The site on the WSC domain of the polycystin-1-related protein from Acropora millepora poses a mixed chemical problem. Across a short strand, a helix and their flanking loops, aliphatic and aromatic side chains lie among polar and charged ones, so a binder must cover nonpolar surface without stranding groups that need water or a hydrogen-bond partner.

Target sequence: VPWLVGCYRYDFDSSIEVSYHLDHAEPFSCVRLCASNESFRYAAVKNGRSCLCLARVEEKNRLNSSFCDVSCSEEMVNFTCGGKNVASVYSTA

Starting antibody Fv: VH: EVQLVQSGAEVKKPGSSVKVSCKASGGTFSKMELSWVRQAPGQGLEWMGGILLVLDLKNYAQKFQGRVTITADESTSTAYMELSSLRSEDTAVYYCARPEMSKGEALDSWGQGTLVTVSS VL: NFMLTQPHSVSESPGKTVTISCTRSSGSIGSNSVYWYQQRPGSAPTTVIYRNTNRASGVPDRFSGSIDSSSNSASLTISGLKTEDEADYYCQSRDEETNYHVFGGGTKLTVL

Predicted structure:
Amino acid sequence: VPWLVGCYRYDFDSSIEVSYHLDHAEPFSCVRLCASNESFRYAAVKNGRSCLCLARVEEKNRLNSSFCDVSCSEEMVNFTCGGKNVASVYSTA
Amino acid sequence: EVQLVQSGAEVKKPGSSVKVSCKASGGTFSKMELSWVRQAPGQGLEWMGGILLVLDLKNYAQKFQGRVTITADESTSTAYMELSSLRSEDTAVYYCARPEMSKGEALDSWGQGTLVTVSS
Amino acid sequence: NFMLTQPHSVSESPGKTVTISCTRSSGSIGSNSVYWYQQRPGSAPTTVIYRNTNRASGVPDRFSGSIDSSSNSASLTISGLKTEDEADYYCQSRDEETNYHVFGGGTKLTVL
């Protein structure tokens, strides 16, 4: 089960290792993808459709959870999939 | 540490198909991403498509859509690329490659290449 | 959706510095990381620069990568040129909308 770490600004400069376009964002799929490599401790979902695999996050970029107000697909009602210029970051552990 | 070993060179007639294999060792196959990249003689690198095995997500470059099929067999840790309706301009060395995820999306592990010659 | 344009060839004398450009045709060069590969005849490519500026293991520090947002381009700079640097060089980036790996057309470096 995906564990939400927080809402972060996109500014994932040196931490962004891999980025994938998914037609419908799904925290489970993004976590599965990123967990395939133990170096990625985090999976970020943005714009309701993109998955980014991260080795680390920058705490200076953490925002209030209310900024991550984009719902995932209708089947994922209990999860968030980012917001305007922000991403919902989940743990891969 | 992942090693990619490809099938041997092939000579094909126009209109036929070729299926190149890529056997992976030294990693967990079901969690791999594999790309196919070709290079015609004297030309540059051209990405053809790839497969993200953990999600069974296949992606084909538009130029090859309809002619290329990428598959994988987990029991043998082998990926395949099949190119149909061959033409002389498909003569190239075909590589399989995978990213080193700790280095982002760098294609850091490459097979030795498979020369496919399409002769009329 | 975008192309990466490199010069077809560059040449320079041993000991000098060369810069190979890689210009993105649409969208921002900063949207995804840029990677650089070296390829010698008869061999598969090898990574020299990853994530814009990082040297791969074993790559001499005379190789460097950079990004220039104003020209929408990446650059590979090789200082102190040696004859063994003679090779083809490719830039590459992922298209954020299609998940394609997009390669530049390649640059043949000749060390005269």

All structures and binding outcomes here are predictions from modeled interfaces, not measurements. Binder residues carry H: or L: for the heavy or light chain, target residues have no prefix, and numbering is sequential along each chain.

The first mutant swaps H:Leu52 to Met and H:Leu55 to Lys in CDR-H2, and H:Gly104 to Lys in CDR-H3. Their original contacts are unknown because the starting design cannot be placed reliably on the target. The predicted effect on affinity is probably detrimental. The mutant's placement is also uncertain, leaving no structural explanation, and the start remains the running best.

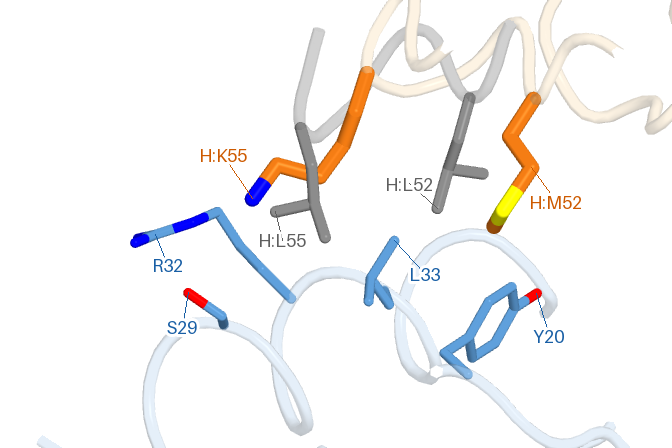
H:Leu52 to Met and H:Leu55 to Lys, with old side chains gray, new ones orange, and target Tyr20, Ser29, Arg32 and Leu33 blue. The close-ups each come from a single predicted structure, whose polar contacts are dashed; some don't hold up in repeat predictions, and the text doesn't count them.

L:Glu96 to Asp shortens an acidic CDR-L3 side chain whose partners are likewise undefined. With this swap, the binder is expected to end up binding about as well as before. No dependable binding geometry emerges, and the start is retained.

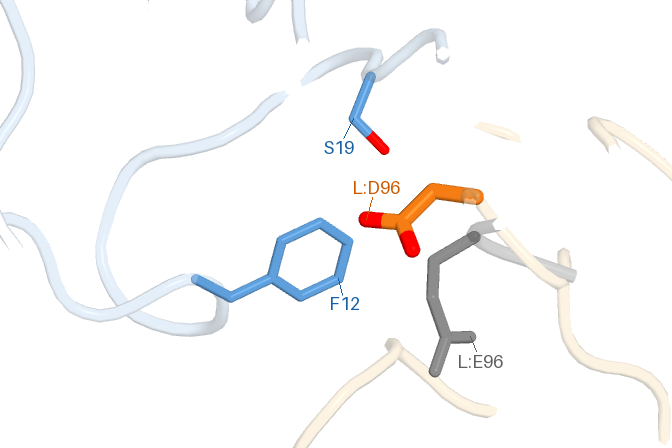
L:Glu96 to Asp, with target Phe12 and Ser19.

The next mutant combines L:Glu96 to Asp with H:Glu33 to Ile in CDR-H1 and H:Glu100 to Asp in CDR-H3, again without known prior contacts. The computed effect is favorable for binding, making this the running best. The Fv now takes a defined position: H:Ile33 rests against Tyr20, L:Asp96 grazes Ser19, His21 and Arg49, and H:Asp100 has no consistent partner. Replacing a charge with hydrocarbon beside Tyr20 plausibly helps, although that swap is not tested alone.

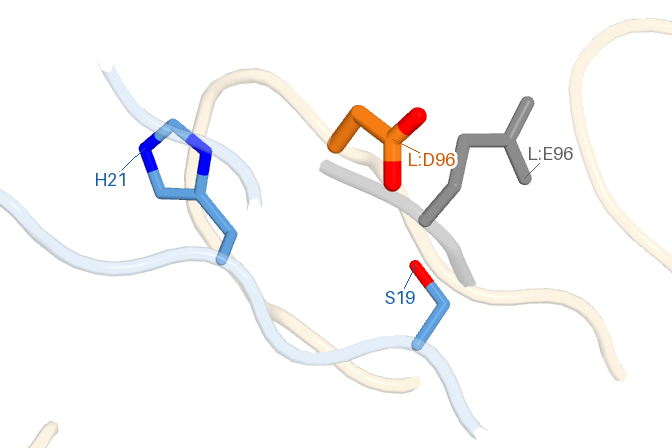
L:Glu96 to Asp, with target Ser19 and His21.

H:Lys58 to Thr alters a CDR-H2 residue without lasting target contact, while the accompanying H:Glu105 to His alters a CDR-H3 residue lying against Ser19. The pair amounts to a predicted upgrade to binding and is carried forward. The Fv shifts, H:His105 meets Val18 and Tyr20 and hydrogen-bonds to the Ser19 backbone, and H:Met101 reaches Asn37. H:Thr58 remains unengaged, so histidine's fit along the strand is the likelier, though unproven, cause.

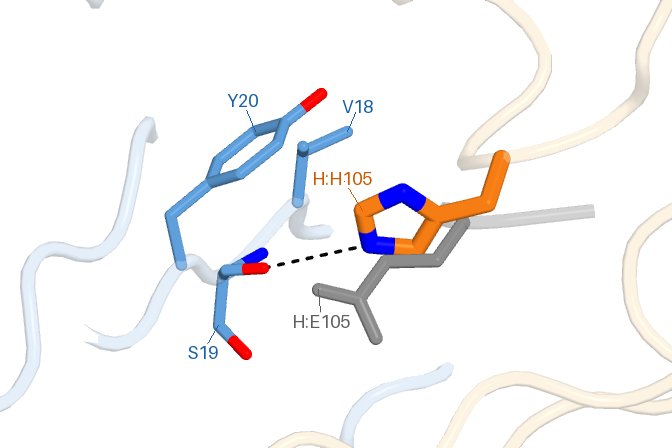
H:Glu105 to His, with target Val18, Ser19 and Tyr20.

H:Met101 to Tyr replaces a CDR-H3 side chain that touches Val18, Asn37 and Phe40. For binding to the target, the swap is predicted to be detrimental, and methionine stays. Tyrosine contacts Ser36, Asn37 and Phe40 but not Val18, while L:Asn99 picks up Tyr20. The rigid ring probably fits between strand and helix less well than flexible methionine.

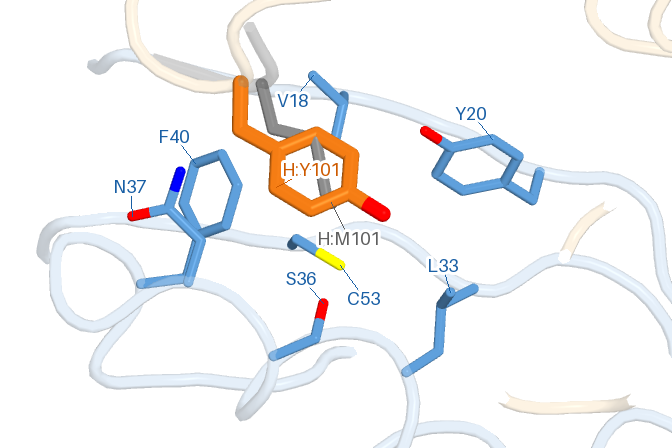
H:Met101 to Tyr, with target residues including Val18, Ser36, Asn37 and Phe40.

H:Val54 to Phe is paired with L:Arg94 to Phe. The CDR-H2 valine touches Arg32 and Leu33 and hydrogen-bonds through its backbone to Arg32; the CDR-L3 arginine lies against Tyr20 and bonds to the Ser19 backbone. Together the swaps make the modeled binder looser than the running best, and the mutant is set aside. H:Phe54 keeps valine's contacts, while L:Phe94 keeps only Tyr20. Despite light-chain gains at Ser15, Ile16 and His21, H:Leu52 loses Tyr20 and H:Met101 loses Val18 and Asn37, suggesting that disturbed heavy-chain packing is the cost.

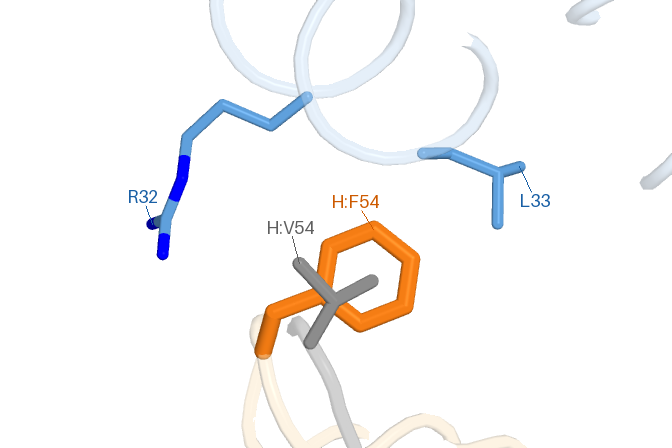
H:Val54 to Phe, with target Arg32 and Leu33.

H:Pro99 to Val changes a CDR-H3 residue with no persistent hold on the target. The expected effect on affinity is beneficial, and valine joins the running best. It only brushes Tyr20, which hardly explains the gain. Removing proline's backbone constraint may let the loop settle more favorably.

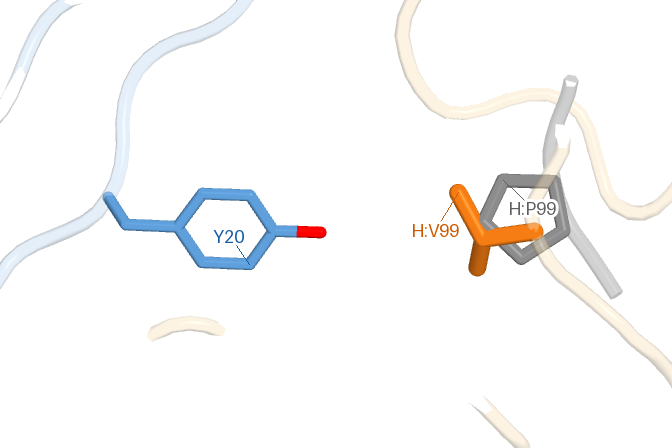
H:Pro99 to Val, with target Tyr20.

L:Arg94 to Phe is next made alone, replacing the arginine that contacts Tyr20 and bonds to the Ser19 backbone. The binder ends up binding better in the model, and the swap is kept. Phenylalanine gives up the hydrogen bond but stays against Tyr20. H:Val54 gains Ser36, H:Met101 gains Leu33 and L:Arg51 gains Ile16, while H:Ile33 leaves Tyr20. Aromatic packing seems to outweigh the lost bond. This points to H:Phe54 as the liability in the earlier pair, although the background also differs at H:99.

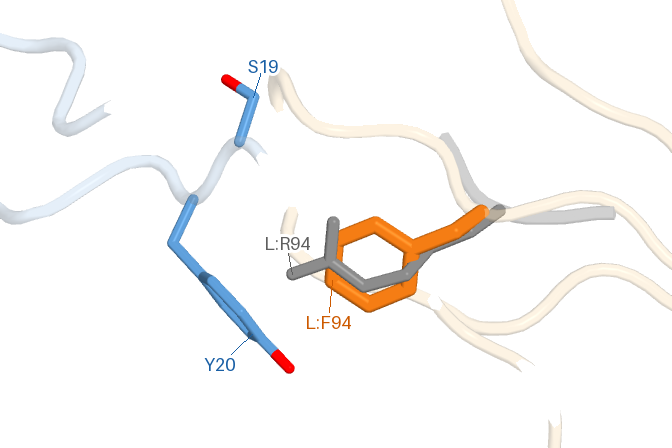
L:Arg94 to Phe, with target Ser19 and Tyr20.

L:Phe94 to Gln exchanges that ring against Tyr20 for a neutral amide. The computed effect is unfavorable for binding, so phenylalanine remains. Glutamine only skims Ser19 and Tyr20, and L:Asp96 loses its hydrogen bond and packing with Ser19, although H:Ile33 regains Tyr20. With both arginine and glutamine ranking below phenylalanine, the position appears to prefer a broad nonpolar face.

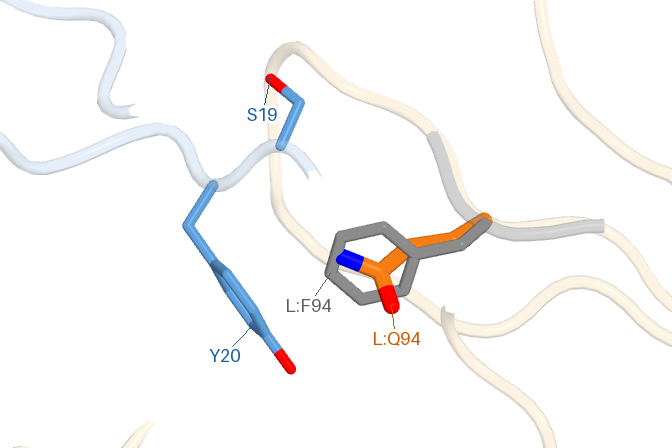
L:Phe94 to Gln, with target Ser19 and Tyr20.

H:Met101 to Leu and H:His105 to Asn come together. The methionine touches Val18, Leu33 and Phe40, and the histidine engages Tyr20 and the Ser19 backbone. The pair represents a predicted downgrade to binding and is not retained. Leucine keeps Val18 and Phe40 but misses Leu33, and asparagine trades histidine's contacts for a hydrogen bond to Tyr20. CDR-H2 loses packing at Leu22, Arg32 and Ser36, while L:Arg51 forms a salt bridge with Glu17 and L:Asn52 bonds to Ser15. The polar gains apparently fail to repay the lost packing, but the two swaps' shares cannot be separated.

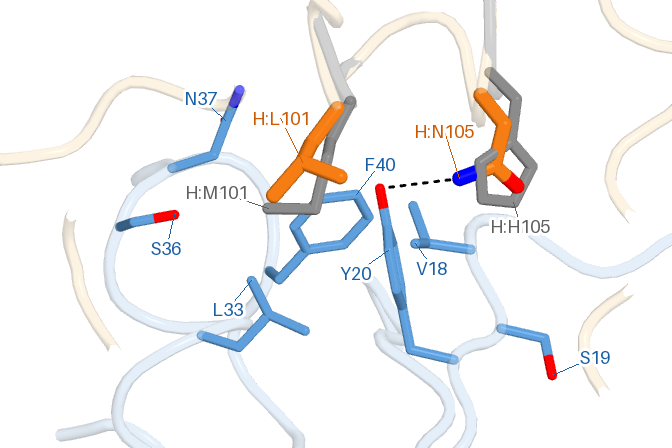
H:Met101 to Leu and H:His105 to Asn, with target residues including Val18, Ser19, Tyr20, Leu33 and Phe40.

H:Met101 to Arg places a longer, charged side chain where methionine meets Val18, Leu33 and Phe40. For predicted binding, this is strongly detrimental, and the running best stands. Arginine contacts Val18, Ser36, Asn37 and Phe40 and hydrogen-bonds to Ser36 and the Leu33 backbone. Among the changes elsewhere, H:Leu55 loses Arg32. Stripping water from a charge in this largely nonpolar patch probably costs much more than the new bonds return.

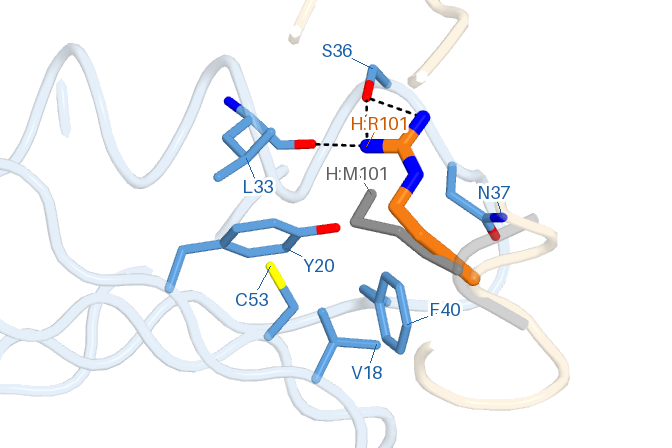
H:Met101 to Arg, with target residues including Val18, Leu33, Ser36 and Phe40.

L:Ser33 to Pro alters a CDR-L1 residue with no regular target partner. The swap is expected to make the binder neither tighter nor looser than the running best, and it is not adopted. Proline touches Ser14 and L:Glu97 forms a salt bridge with Arg49, but H:Leu55 loses Leu22 and Arg32. These changes may simply cancel.

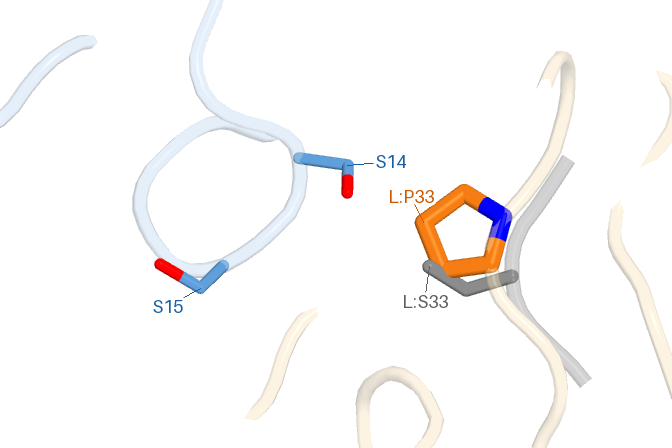
L:Ser33 to Pro, with target Ser14 and Ser15.

Another mutant combines H:Lys31 to Ser in CDR-H1 with L:Asn32 to Ser and L:Ser33 to Tyr in CDR-L1. Of the old residues, only the lysine consistently touches the target, at Ser36. No appreciable effect on affinity is expected, and the running best is unchanged. L:Tyr33 bonds to the Ser14 backbone, H:Ser31 scarcely reaches Ser36, and L:Ser32 stays unengaged. The Arg49 salt bridge and the contact of H:Ile33 with Tyr20 reappear, perhaps offset by packing lost at Ile16, Leu22 and Ser36.

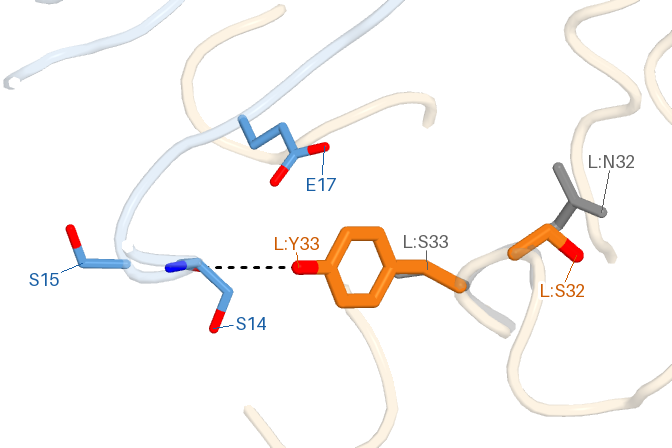
L:Asn32 to Ser and L:Ser33 to Tyr, with target Ser14, Ser15 and Glu17.

L:Asn99 to Leu replaces a CDR-L3 amide that rests against His21 and hydrogen-bonds to its backbone. The binder is predicted to end up binding worse, so asparagine is kept. Leucine contacts Tyr20 instead, L:Glu97 takes over His21, and CDR-H2 loses packing at Leu22, Arg32 and Ser36. Asparagine's bond probably helps align the Fv in a way that a similarly sized hydrocarbon cannot.

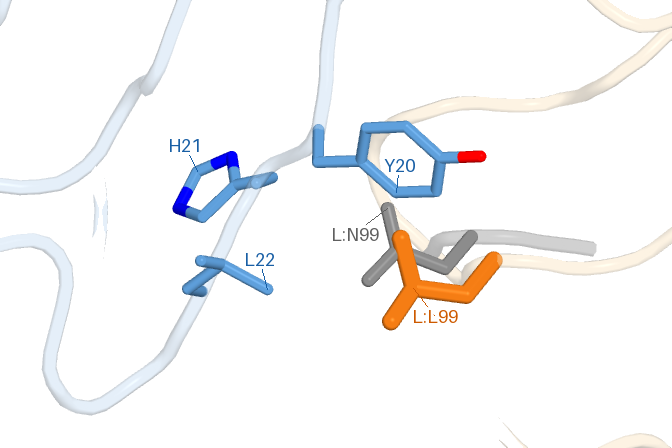
L:Asn99 to Leu, with target Tyr20, His21 and Leu22.

The best design overall carries H:Glu33 to Ile, H:Lys58 to Thr, H:Pro99 to Val, H:Glu100 to Asp, H:Glu105 to His, L:Arg94 to Phe and L:Glu96 to Asp. It has a confidently modeled interface and is predicted to bind far better than the start.

Final sequence: VH: EVQLVQSGAEVKKPGSSVKVSCKASGGTFSKMILSWVRQAPGQGLEWMGGILLVLDLTNYAQKFQGRVTITADESTSTAYMELSSLRSEDTAVYYCARVDMSKGHALDSWGQGTLVTVSS VL: NFMLTQPHSVSESPGKTVTISCTRSSGSIGSNSVYWYQQRPGSAPTTVIYRNTNRASGVPDRFSGSIDSSSNSASLTISGLKTEDEADYYCQSFDDETNYHVFGGGTKLTVL

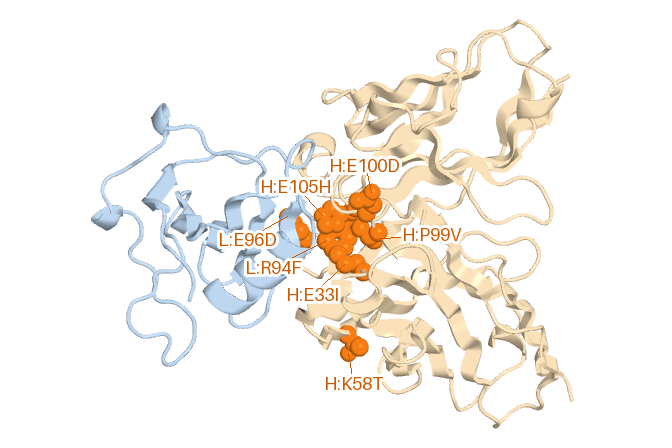
The whole final complex, with the target pale blue, the binder pale orange, and side chains that differ from the start as orange spheres.

The predictions favor a binder that covers the nonpolar faces of the strand and helix while hydrogen-bonding along the strand. Around Tyr20, they favor H:Leu52 and the rings of L:Phe94 and H:His105, with valine rather than proline at H:99. The patch of Val18, Leu33 and Phe40 is best served by flexible, uncharged H:Met101, while aliphatic H:Val54 and H:Leu55 cover the helix around Arg32. Polar side chains suit the positions with defined partners: H:His105 and L:Asp96 at Ser19, L:Asn99 at the His21 backbone, and L:Arg51 at the Ser15 backbone.

The predictions disfavor a rigid ring or, especially, a positive charge at H:101, polar side chains at L:94, loss of the amide at L:99, and possibly extra bulk at H:54. Added contacts at Ser14 or Arg49 bring no expected gain when CDR-H2 packing is lost along the way.